# Nanobody edits against a DUF5678 protein

The target was a DUF5678 domain-containing protein from candidate-phylum bacteria.

Target sequence: MKKRDDLKILYEKVYSEPKYKGKHIIIIGGRIFAAKTGLTASKMLEELIKKHPRSTPSLTYIPKADTLILLK

Starting nanobody, numbered sequentially rather than by an antibody scheme: QVQLQESGGGLVQPGGSLTLSCAASGYTGSISFMGWFRQAPGKENEGVAAINTKSGSTTYADSVKGRFTISRDNAKDTVYLRMNSLKPEDTAIYYCASFVYDDRSDRFYPYWGQGTQVTVSS

The predicted pose of the binder on its target:
């Protein structure tokens, strides 16, 4: 998976979606996976790597909307 | 600031061997696992090998199984990729990655190295 494709998925499909706010995001093989806690995200990534050992993951955290309001 | 420093790349003939190393420093929290990824010219970045830093469990891409071995130093901040029976198809920039969980903030972070070139050519 190319870095450019993952960034496009992030901006087009993840950042704009309220359901991903406050969650850790894993993008791997062009697919989006989300976890509420960092611990769950770490376990999820390990399983995804075992299932898809040739894929390269992209990881990020989506802050809650109130963080953006505070940056005014 | 987390830093990953790869070393051990170079030019080698088909059938040869190389050992890559990756030293991690400056992290806060615990490294959950580390891995090697590679990108050949004109190709997608792909996973090569990963190791769970607590259990020692390893994962390999099918194309390198039996030829490559990922291992970890007892100091636990350095991982190695021993590459045997190298093929021209293994030519790529090899990147180290470290995946760190910080239980105080409950955040999970990836860190990537700058890469080291491996060239397998006659």
């Amino acid at each position: 998976m190319k870095k450019r494709d993952d960034l496009k998925i992030l901006y087009e499909k993840v950042y704009s979606e309220p359901k991903y706010k406050g969650k850790h995001i894993i993008i791997i093989g062009g697919r989006i996976f989300a976890a509420k806690t960092g611990l769950t995200a770490s376990k999820m990534l390990e399983e995804l790597i075992k299932k898809h050992p040739r894929s390269t993951p992209s990881l990020t955290y989506i802050p809650k909307a109130d963080t953006l309001i505070l940056l005014k | 600031q987390v830093q990953l420093q790869e070393s051990g790349g170079g030019l080698v003939q088909p059938g040869g061997s190389l050992t890559l190393s990756c030293a991690a420093s400056g992290y806060t929290g615990s490294i959950s696992f580390m891995g090697w990824f590679r990108q050949a010219p004109g190709k997608e970045n792909e996973g090569v090998a990963a190791i769970n830093t607590k259990s020692g469990s390893t994962t390999y891409a099918d194309s390198v199984k039996g030829r490559f071995t990922i291992s970890r130093d007892n100091a636990k901040d350095t991982v190695y990729l021993r590459m045997n029976s190298l093929k021209p198809e293994d030519t790529a920039i090899y990147y180290c990655a470290s995946f760190v969980y910080d239980d105080r903030s409950d955040r999970f972070y990836p860190y990537w190295g700058q890469g080291t070139q491996v060239t397998v050519s006659s």

Every structure and effect here came from computed predictions and comparisons between them, not from measurement.

## 1. Phe33Pro

We began in the binder's CDR1, where Phe33 lay against Leu45, Glu46 and Ile49 on a target helix. For this binder, Phe33Pro was predicted to hinder binding severely. No reliable complex emerged, perhaps because proline restricts the backbone and removes an amide hydrogen. The starting design remained our template, the best so far.

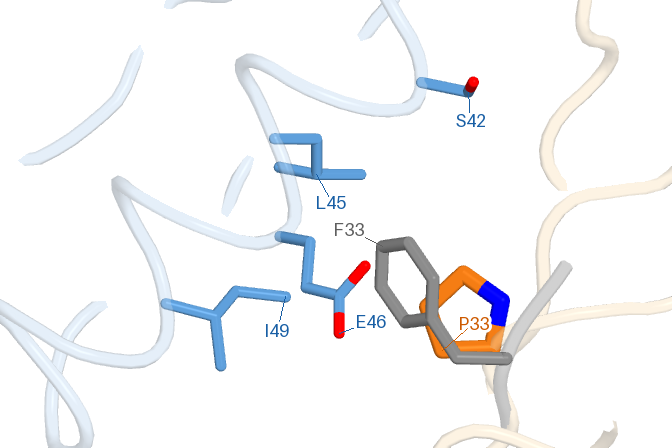
Phe33Pro overlaid on the earlier pose, with the old side chain gray, the new one orange, and target Ser42, Leu45, Glu46 and Ile49 blue. Here and below, any dashes link polar atoms that lie close in one sampled model; the text goes by what most predictions agree on, which may be fewer bonds.

## 2. Ser32Thr

Next door, the binder's Ser32 just grazed target Ser42. The short version for Ser32Thr: likely no change in predicted binding. Threonine grazed the same residue, suggesting that its extra methyl added little. Binder Asp106 lost a hydrogen bond to the backbone of target Leu39, and we kept the template.

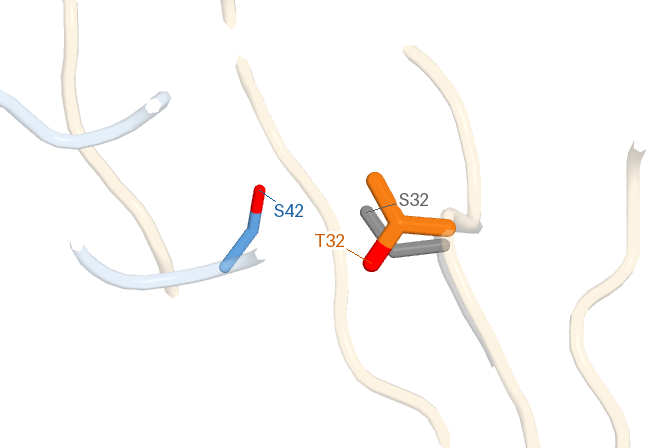
Ser32Thr beside target Ser42.

## 3. Phe108Lys

In CDR3, Phe108 nestled among target Gly38, Ala41, Ser42, Leu45 and Leu59. We flagged Phe108Lys as probably far looser than the template in the prediction. The mutant found no dependable pose and was dropped. A charge would presumably be costly to bury in such a nonpolar patch.

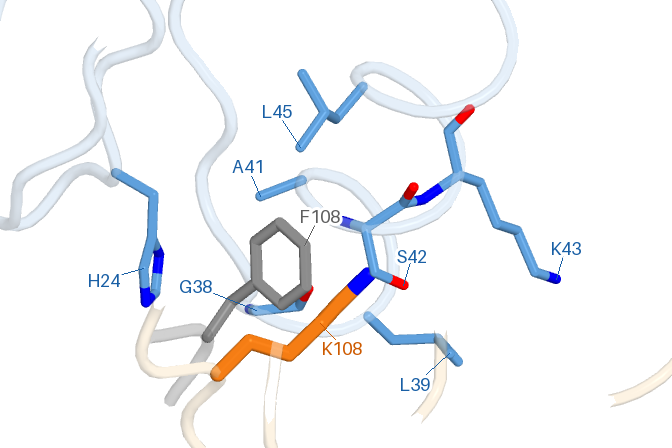
Phe108Lys overlaid on the earlier pose, near target Gly38, Ala41, Ser42, Leu45 and Leu59.

## 4. Pro110Ser

Further along CDR3, Pro110 rested on Leu59 in a target strand. With Pro110Ser in place, predicted binding rose sharply, and this mutant became the template.

Serine still touched Leu59, while binder Phe99 lost its contact there, so the contacts did not explain the gain. Removing proline may have let the loop settle more comfortably.

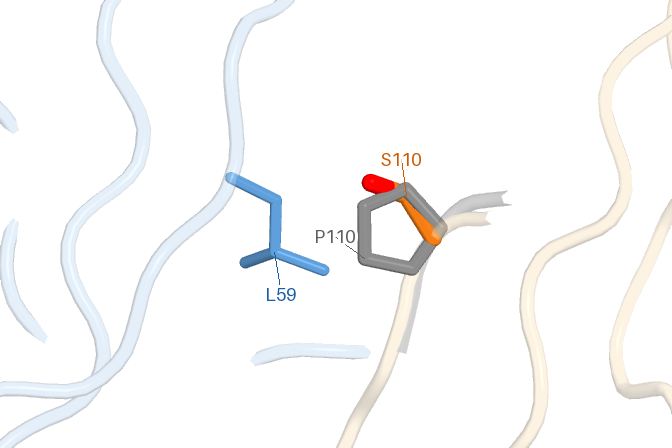
Pro110Ser beside target Leu59.

## 5. Ala50Val, Thr59Glu and Phe108Ser

In CDR2, Ala50 skimmed target Ile49, and Thr59 brushed target Ile49, Lys50 and Pro53. Binder Phe108 filled its patch and, in this template, made a backbone hydrogen bond to target His24. Together, Ala50Val, Thr59Glu and Phe108Ser were likely a large setback for predicted binding, and we kept none.

Val50 now pressed on target Ile49, and Glu59 on target Lys50. Ser108 kept the His24 bond and hydrogen-bonded to Gly38's backbone, but let go of Ala41, Ser42, Leu45 and Leu59. Emptying that patch was a plausible cause, though the edits could not be separated.

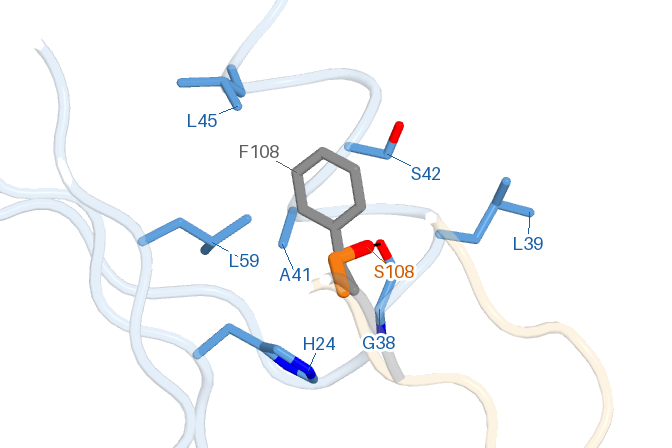
Phe108Ser among target His24, Gly38, Ala41, Ser42, Leu45 and Leu59.

## 6. Gly29Ser

Back in CDR1, Gly29 had no lasting contact with the target. For this binder, Gly29Ser was predicted to hinder binding, so glycine stayed.

Serine made no stable contact either. Elsewhere, the bond to target His24 passed from binder Phe108 to Asp106, and binder Phe99 regained target Leu59. These shifts offered no clear explanation; the loop may need glycine's flexibility.

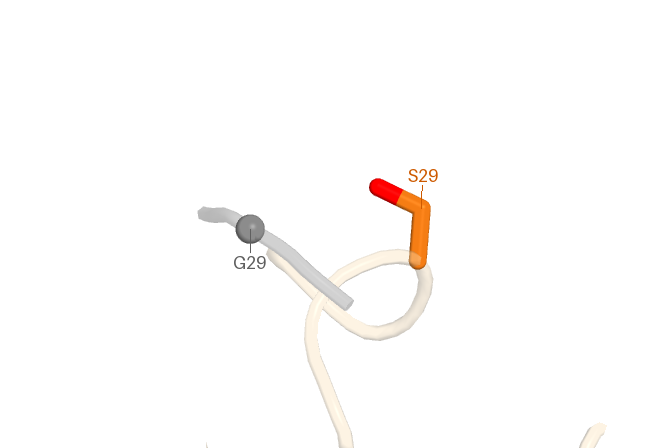
Gly29Ser, with the old binder overlaid on the new pose and no target residue close enough to draw.

## 7. Ala50Pro

The binder's Ala50, in CDR2, only just reached target Ile49. The short version for Ala50Pro: likely much worse binding, by prediction. No trustworthy pose appeared, and the template stood. With so little contact to lose, we suspected that proline had disturbed the nanobody's own backbone.

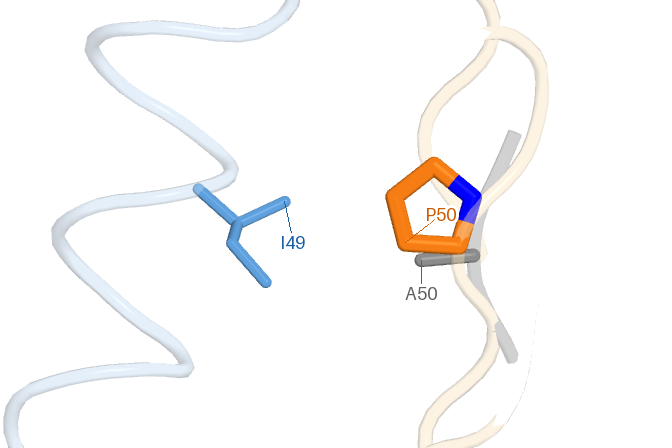
Ala50Pro beside target Ile49.

## 8. Phe99Tyr, Tyr101Ala and Phe108Gln

Here three CDR3 aromatics changed at once. Phe99 had leaned on target Leu45 and Pro57, Tyr101 on target Gly38 and Leu39, and Phe108 on the patch around target Ala41. We flagged the combination of Phe99Tyr, Tyr101Ala and Phe108Gln as probably far looser than the template in the model.

The mutant could not be placed reliably and was discarded. Lost nonpolar surface and added polar groups could both have contributed, but no single edit could be blamed.

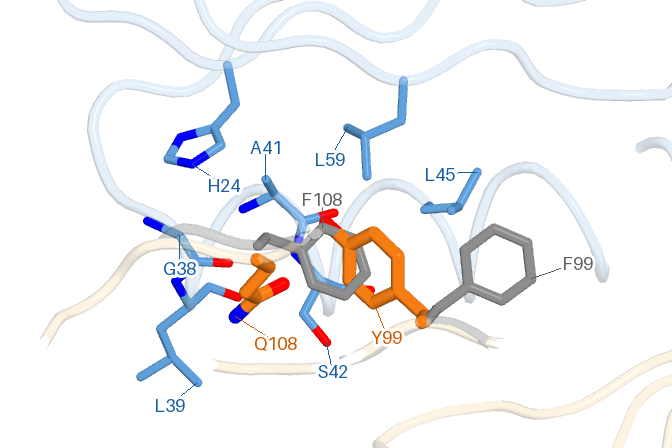
Phe108Gln and Phe99Tyr overlaid on the earlier pose, near target Gly38, Ala41, Leu45 and Leu59.

## 9. Ser30Gly, Ser32Thr and Phe33Leu

In this template's CDR1, Ser30 made no persistent contact, Ser32 hydrogen-bonded to target Ser42, and Phe33 covered target Leu45, Glu46 and Ile49. With Ser30Gly, Ser32Thr and Phe33Leu in place, predicted binding rose, and all three entered the template.

Gly30 stayed clear of the target, Thr32 only grazed Ser42, and Leu33 kept just target Glu46. Meanwhile, binder Thr59 settled onto target Ile49. A smaller residue at 33 may have let neighbors seat better, but this mutant alone could not assign the credit.

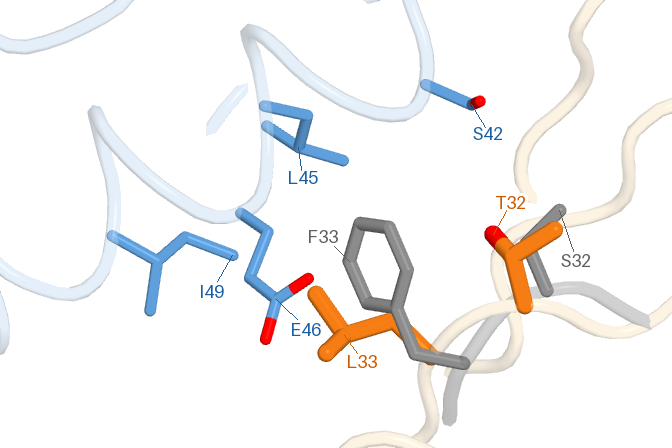
Phe33Leu and Ser32Thr near target Ser42, Leu45, Glu46 and Ile49.

## 10. Tyr101Phe

CDR3's Tyr101 lay against target Gly38 and Leu39, and this edit removed only its hydroxyl. Tyr101Phe was likely a setback for predicted binding, so we retained tyrosine. Phenylalanine touched the same residues, leaving the loss unexplained. The hydroxyl may have suited a partly water-exposed position.

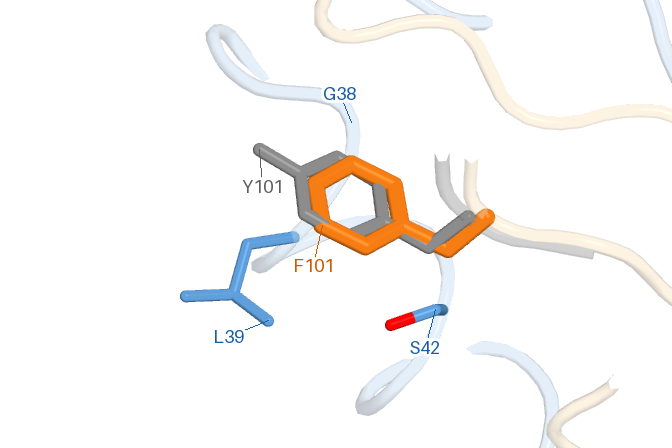
Tyr101Phe near target Gly38, Leu39 and Ser42.

## 11. Leu33Phe

This edit restored the original CDR1 residue where Leu33 touched target Glu46. For this binder, Leu33Phe was predicted to hinder binding, and leucine stayed.

The ring touched only target Glu46, and binder Asn52 stopped packing against that glutamate. Binder Asp106 regained its bond to target Leu39's backbone. This comparison did isolate position 33: alongside Gly30 and Thr32, leucine was favored, perhaps because it left room for Asn52.

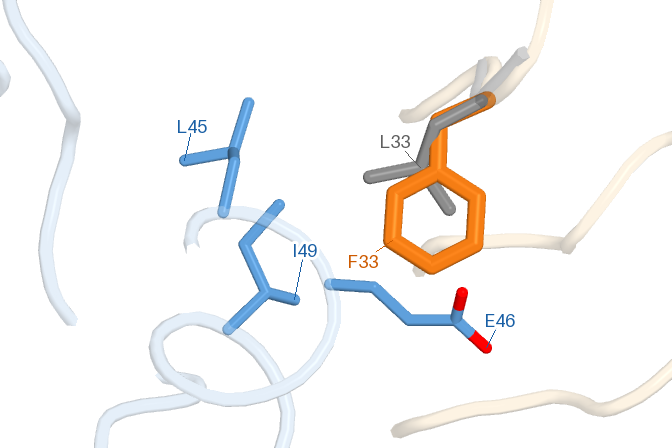
Leu33Phe near target Leu45, Glu46 and Ile49.

## 12. Tyr101Leu, Asp106Tyr and Tyr109Leu

Within CDR3, Tyr101 covered target Gly38 and Leu39, and Tyr109 skimmed target Leu59. Asp106 touched target Thr37 and hydrogen-bonded to His24 and to the backbone of Gly38. The short version for Tyr101Leu, Asp106Tyr and Tyr109Leu: likely much worse predicted binding.

No credible pose emerged, and the template was unchanged. Aspartate is well suited to accepting bonds from backbone amides at the start of a helix, so its loss was one suspect, though it was never tested alone.

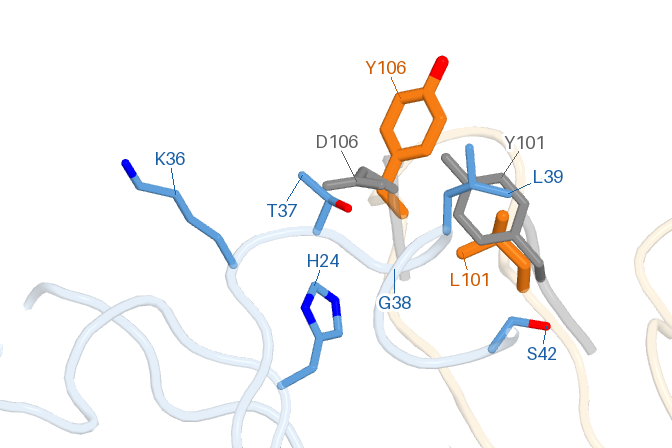
Asp106Tyr and Tyr101Leu near target His24, Thr37, Gly38 and Leu39.

## 13. Tyr109His

The binder's Tyr109, in CDR3, had only a glancing contact with target Leu59. We flagged Tyr109His as probably indistinguishable from the template in predicted binding. Histidine made the same light contact, suggesting that the target asked little of this side chain. We kept tyrosine.

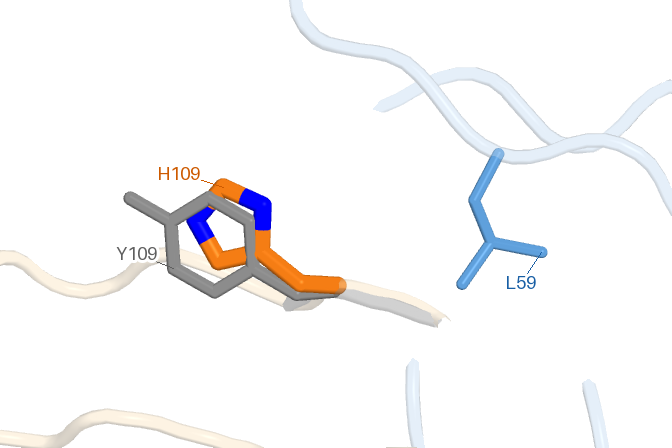
Tyr109His beside target Leu59.

## 14. Ser110Ala

We returned to CDR3's Ser110, which sat against target Leu59. With Ser110Ala in place, predicted binding stayed about level, and the template kept serine. Alanine held the same contact, so the hydroxyl seemed dispensable. That fitted the idea that the earlier gain came from removing proline.

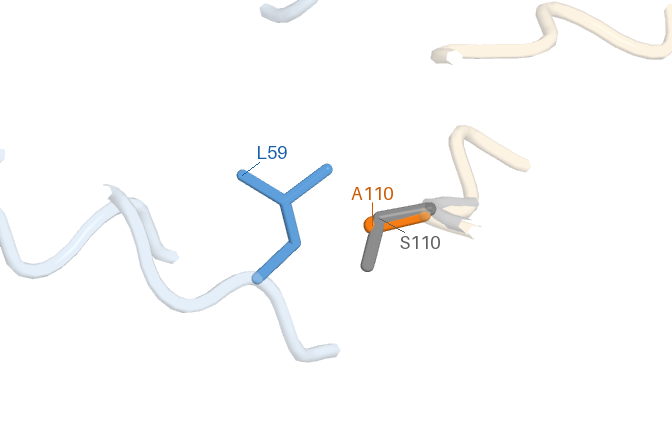
Ser110Ala beside target Leu59.

## 15. Phe99Asn

In CDR3, Phe99 now spanned target Leu45, Pro57 and Leu59. Phe99Asn was likely a major setback for predicted binding. The mutant had no reliable pose and was set aside. A short, polar amide probably could not cover three nonpolar residues as the ring had.

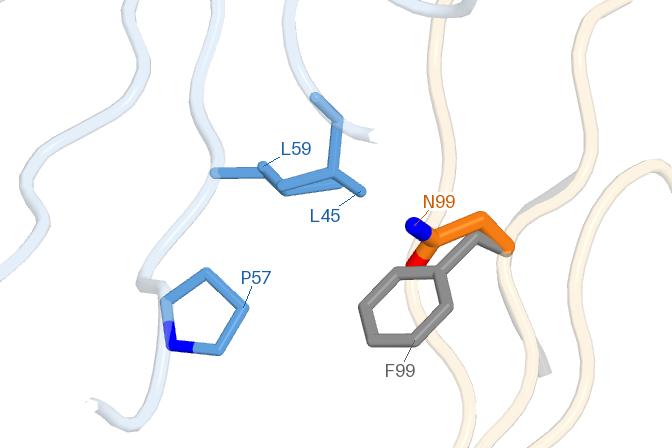
Phe99Asn overlaid on the earlier pose, near target Leu45, Pro57 and Leu59.

## 16. Thr59Gln

Over in CDR2, the binder's Thr59 rested against target Ile49. For this binder, Thr59Gln was predicted to hinder binding greatly. No convincing complex formed, so threonine stayed. Its compact, branched shape may fit beside isoleucine better than a long polar chain, a reading also consistent with the earlier mutant carrying Glu59.

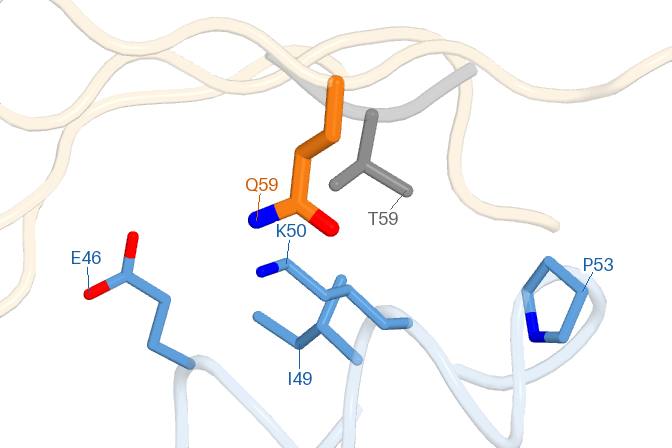
Thr59Gln near target Glu46, Ile49, Lys50 and Pro53.

## 17. Phe108Asp

CDR3's Phe108 still sat among target Gly38, Ala41, Ser42, Leu45 and Leu59. The short version for Phe108Asp: likely far worse binding in the prediction. Like lysine, aspartate gave no dependable pose and was dropped. The patch appeared to reject charge of either sign.

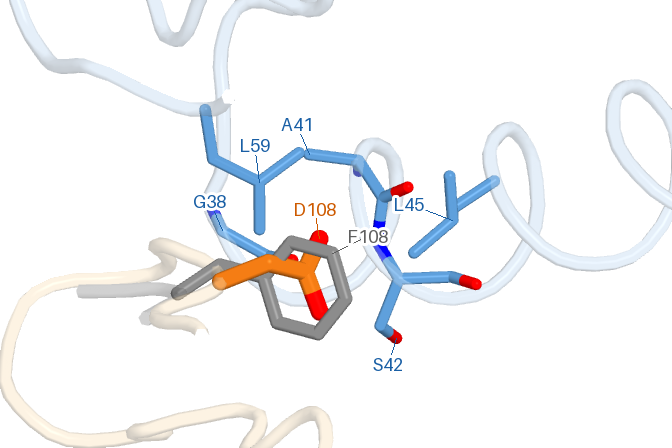
Phe108Asp overlaid on the earlier pose, near target Gly38, Ala41, Ser42, Leu45 and Leu59.

## 18. Phe108Leu

The same ring, with the same target neighbors, was next exchanged for an aliphatic side chain. We flagged Phe108Leu as probably tighter than the template in the prediction, and carried it forward.

Leucine gave up target Gly38 but held Ala41, Ser42, Leu45 and Leu59. Binder Tyr101 gained target Ser42, while Asp106 traded its bond to target His24 for one to Leu39's backbone. Leucine seemingly kept the patch covered while letting the loop fit more closely.

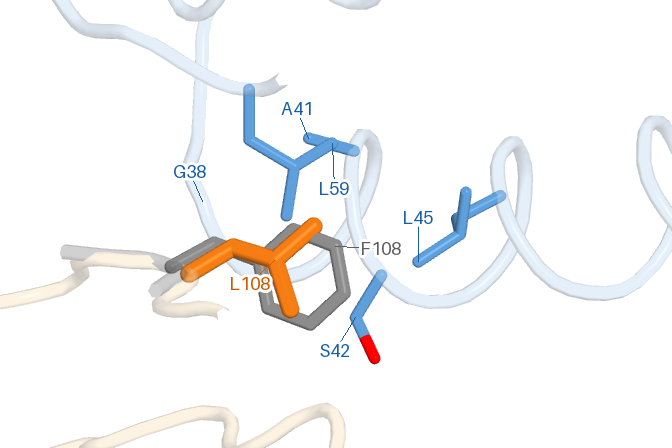
Phe108Leu among target Gly38, Ala41, Ser42, Leu45 and Leu59.

## 19. Phe99Leu

The same exchange was made at CDR3's Phe99, which bridged target Leu45, Pro57 and Leu59. Phe99Leu was likely a large setback for predicted binding. No reliable pose emerged, and phenylalanine stayed. Being nonpolar was apparently not enough here; the site seemed to need the ring's reach and flat shape.

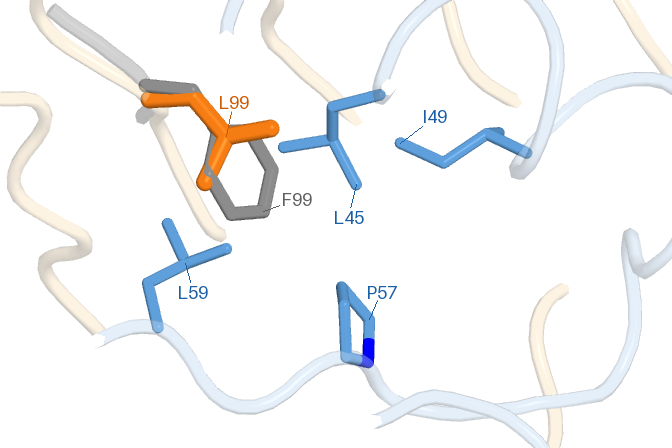
Phe99Leu near target Leu45, Ile49, Pro57 and Leu59.

## What the predictions favored

The best design was mutant 18, carrying Ser30Gly, Ser32Thr, Phe33Leu, Phe108Leu and Pro110Ser. Its interface was modelled with confidence, and its predicted binding was far better than the start's.

Final sequence: QVQLQESGGGLVQPGGSLTLSCAASGYTGGITLMGWFRQAPGKENEGVAAINTKSGSTTYADSVKGRFTISRDNAKDTVYLRMNSLKPEDTAIYYCASFVYDDRSDRLYSYWGQGTQVTVSS

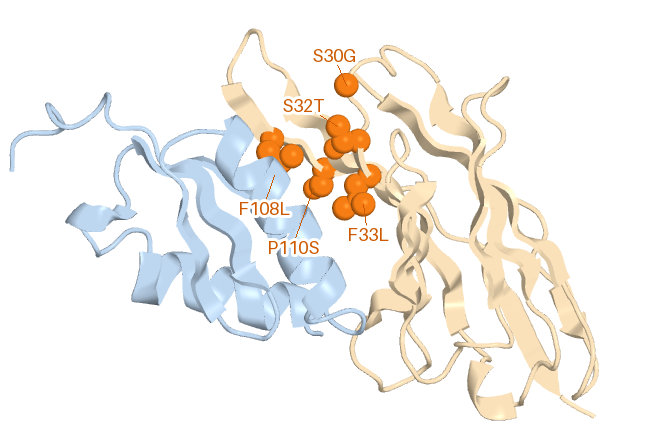
The whole final complex, with the target pale blue, the binder pale orange, and side chains that differ from the start as orange spheres.

The predictions favored nonpolar cover for the target's Ala41, Leu45, Pro57 and Leu59, supplied by an aromatic ring at binder position 99 and leucine at 108. Beside these, they favored binder Tyr101 with its hydroxyl, in designs where Asp106 bonded to the backbone of target Gly38 and Leu39. Along the target's Glu46 and Ile49, the preferred binder residues were moderate in size: Leu33 and Thr59, with Asn52 supplying a hydrogen bond. Binder position 110 suited serine or alanine, and 109 accepted tyrosine or histidine.

The framework also carried part of the interface, although no edit tested it. Binder Phe37, Asn45 and Trp112 gathered around target Thr56, binder Glu44 touched target Lys2, and binder Glu46 formed a salt bridge with target Arg54.

On the binder, the predictions argued against charge at 108, smaller side chains at 99, long polar ones at 59, serine in place of Gly29, and proline at 33, 50 or 110.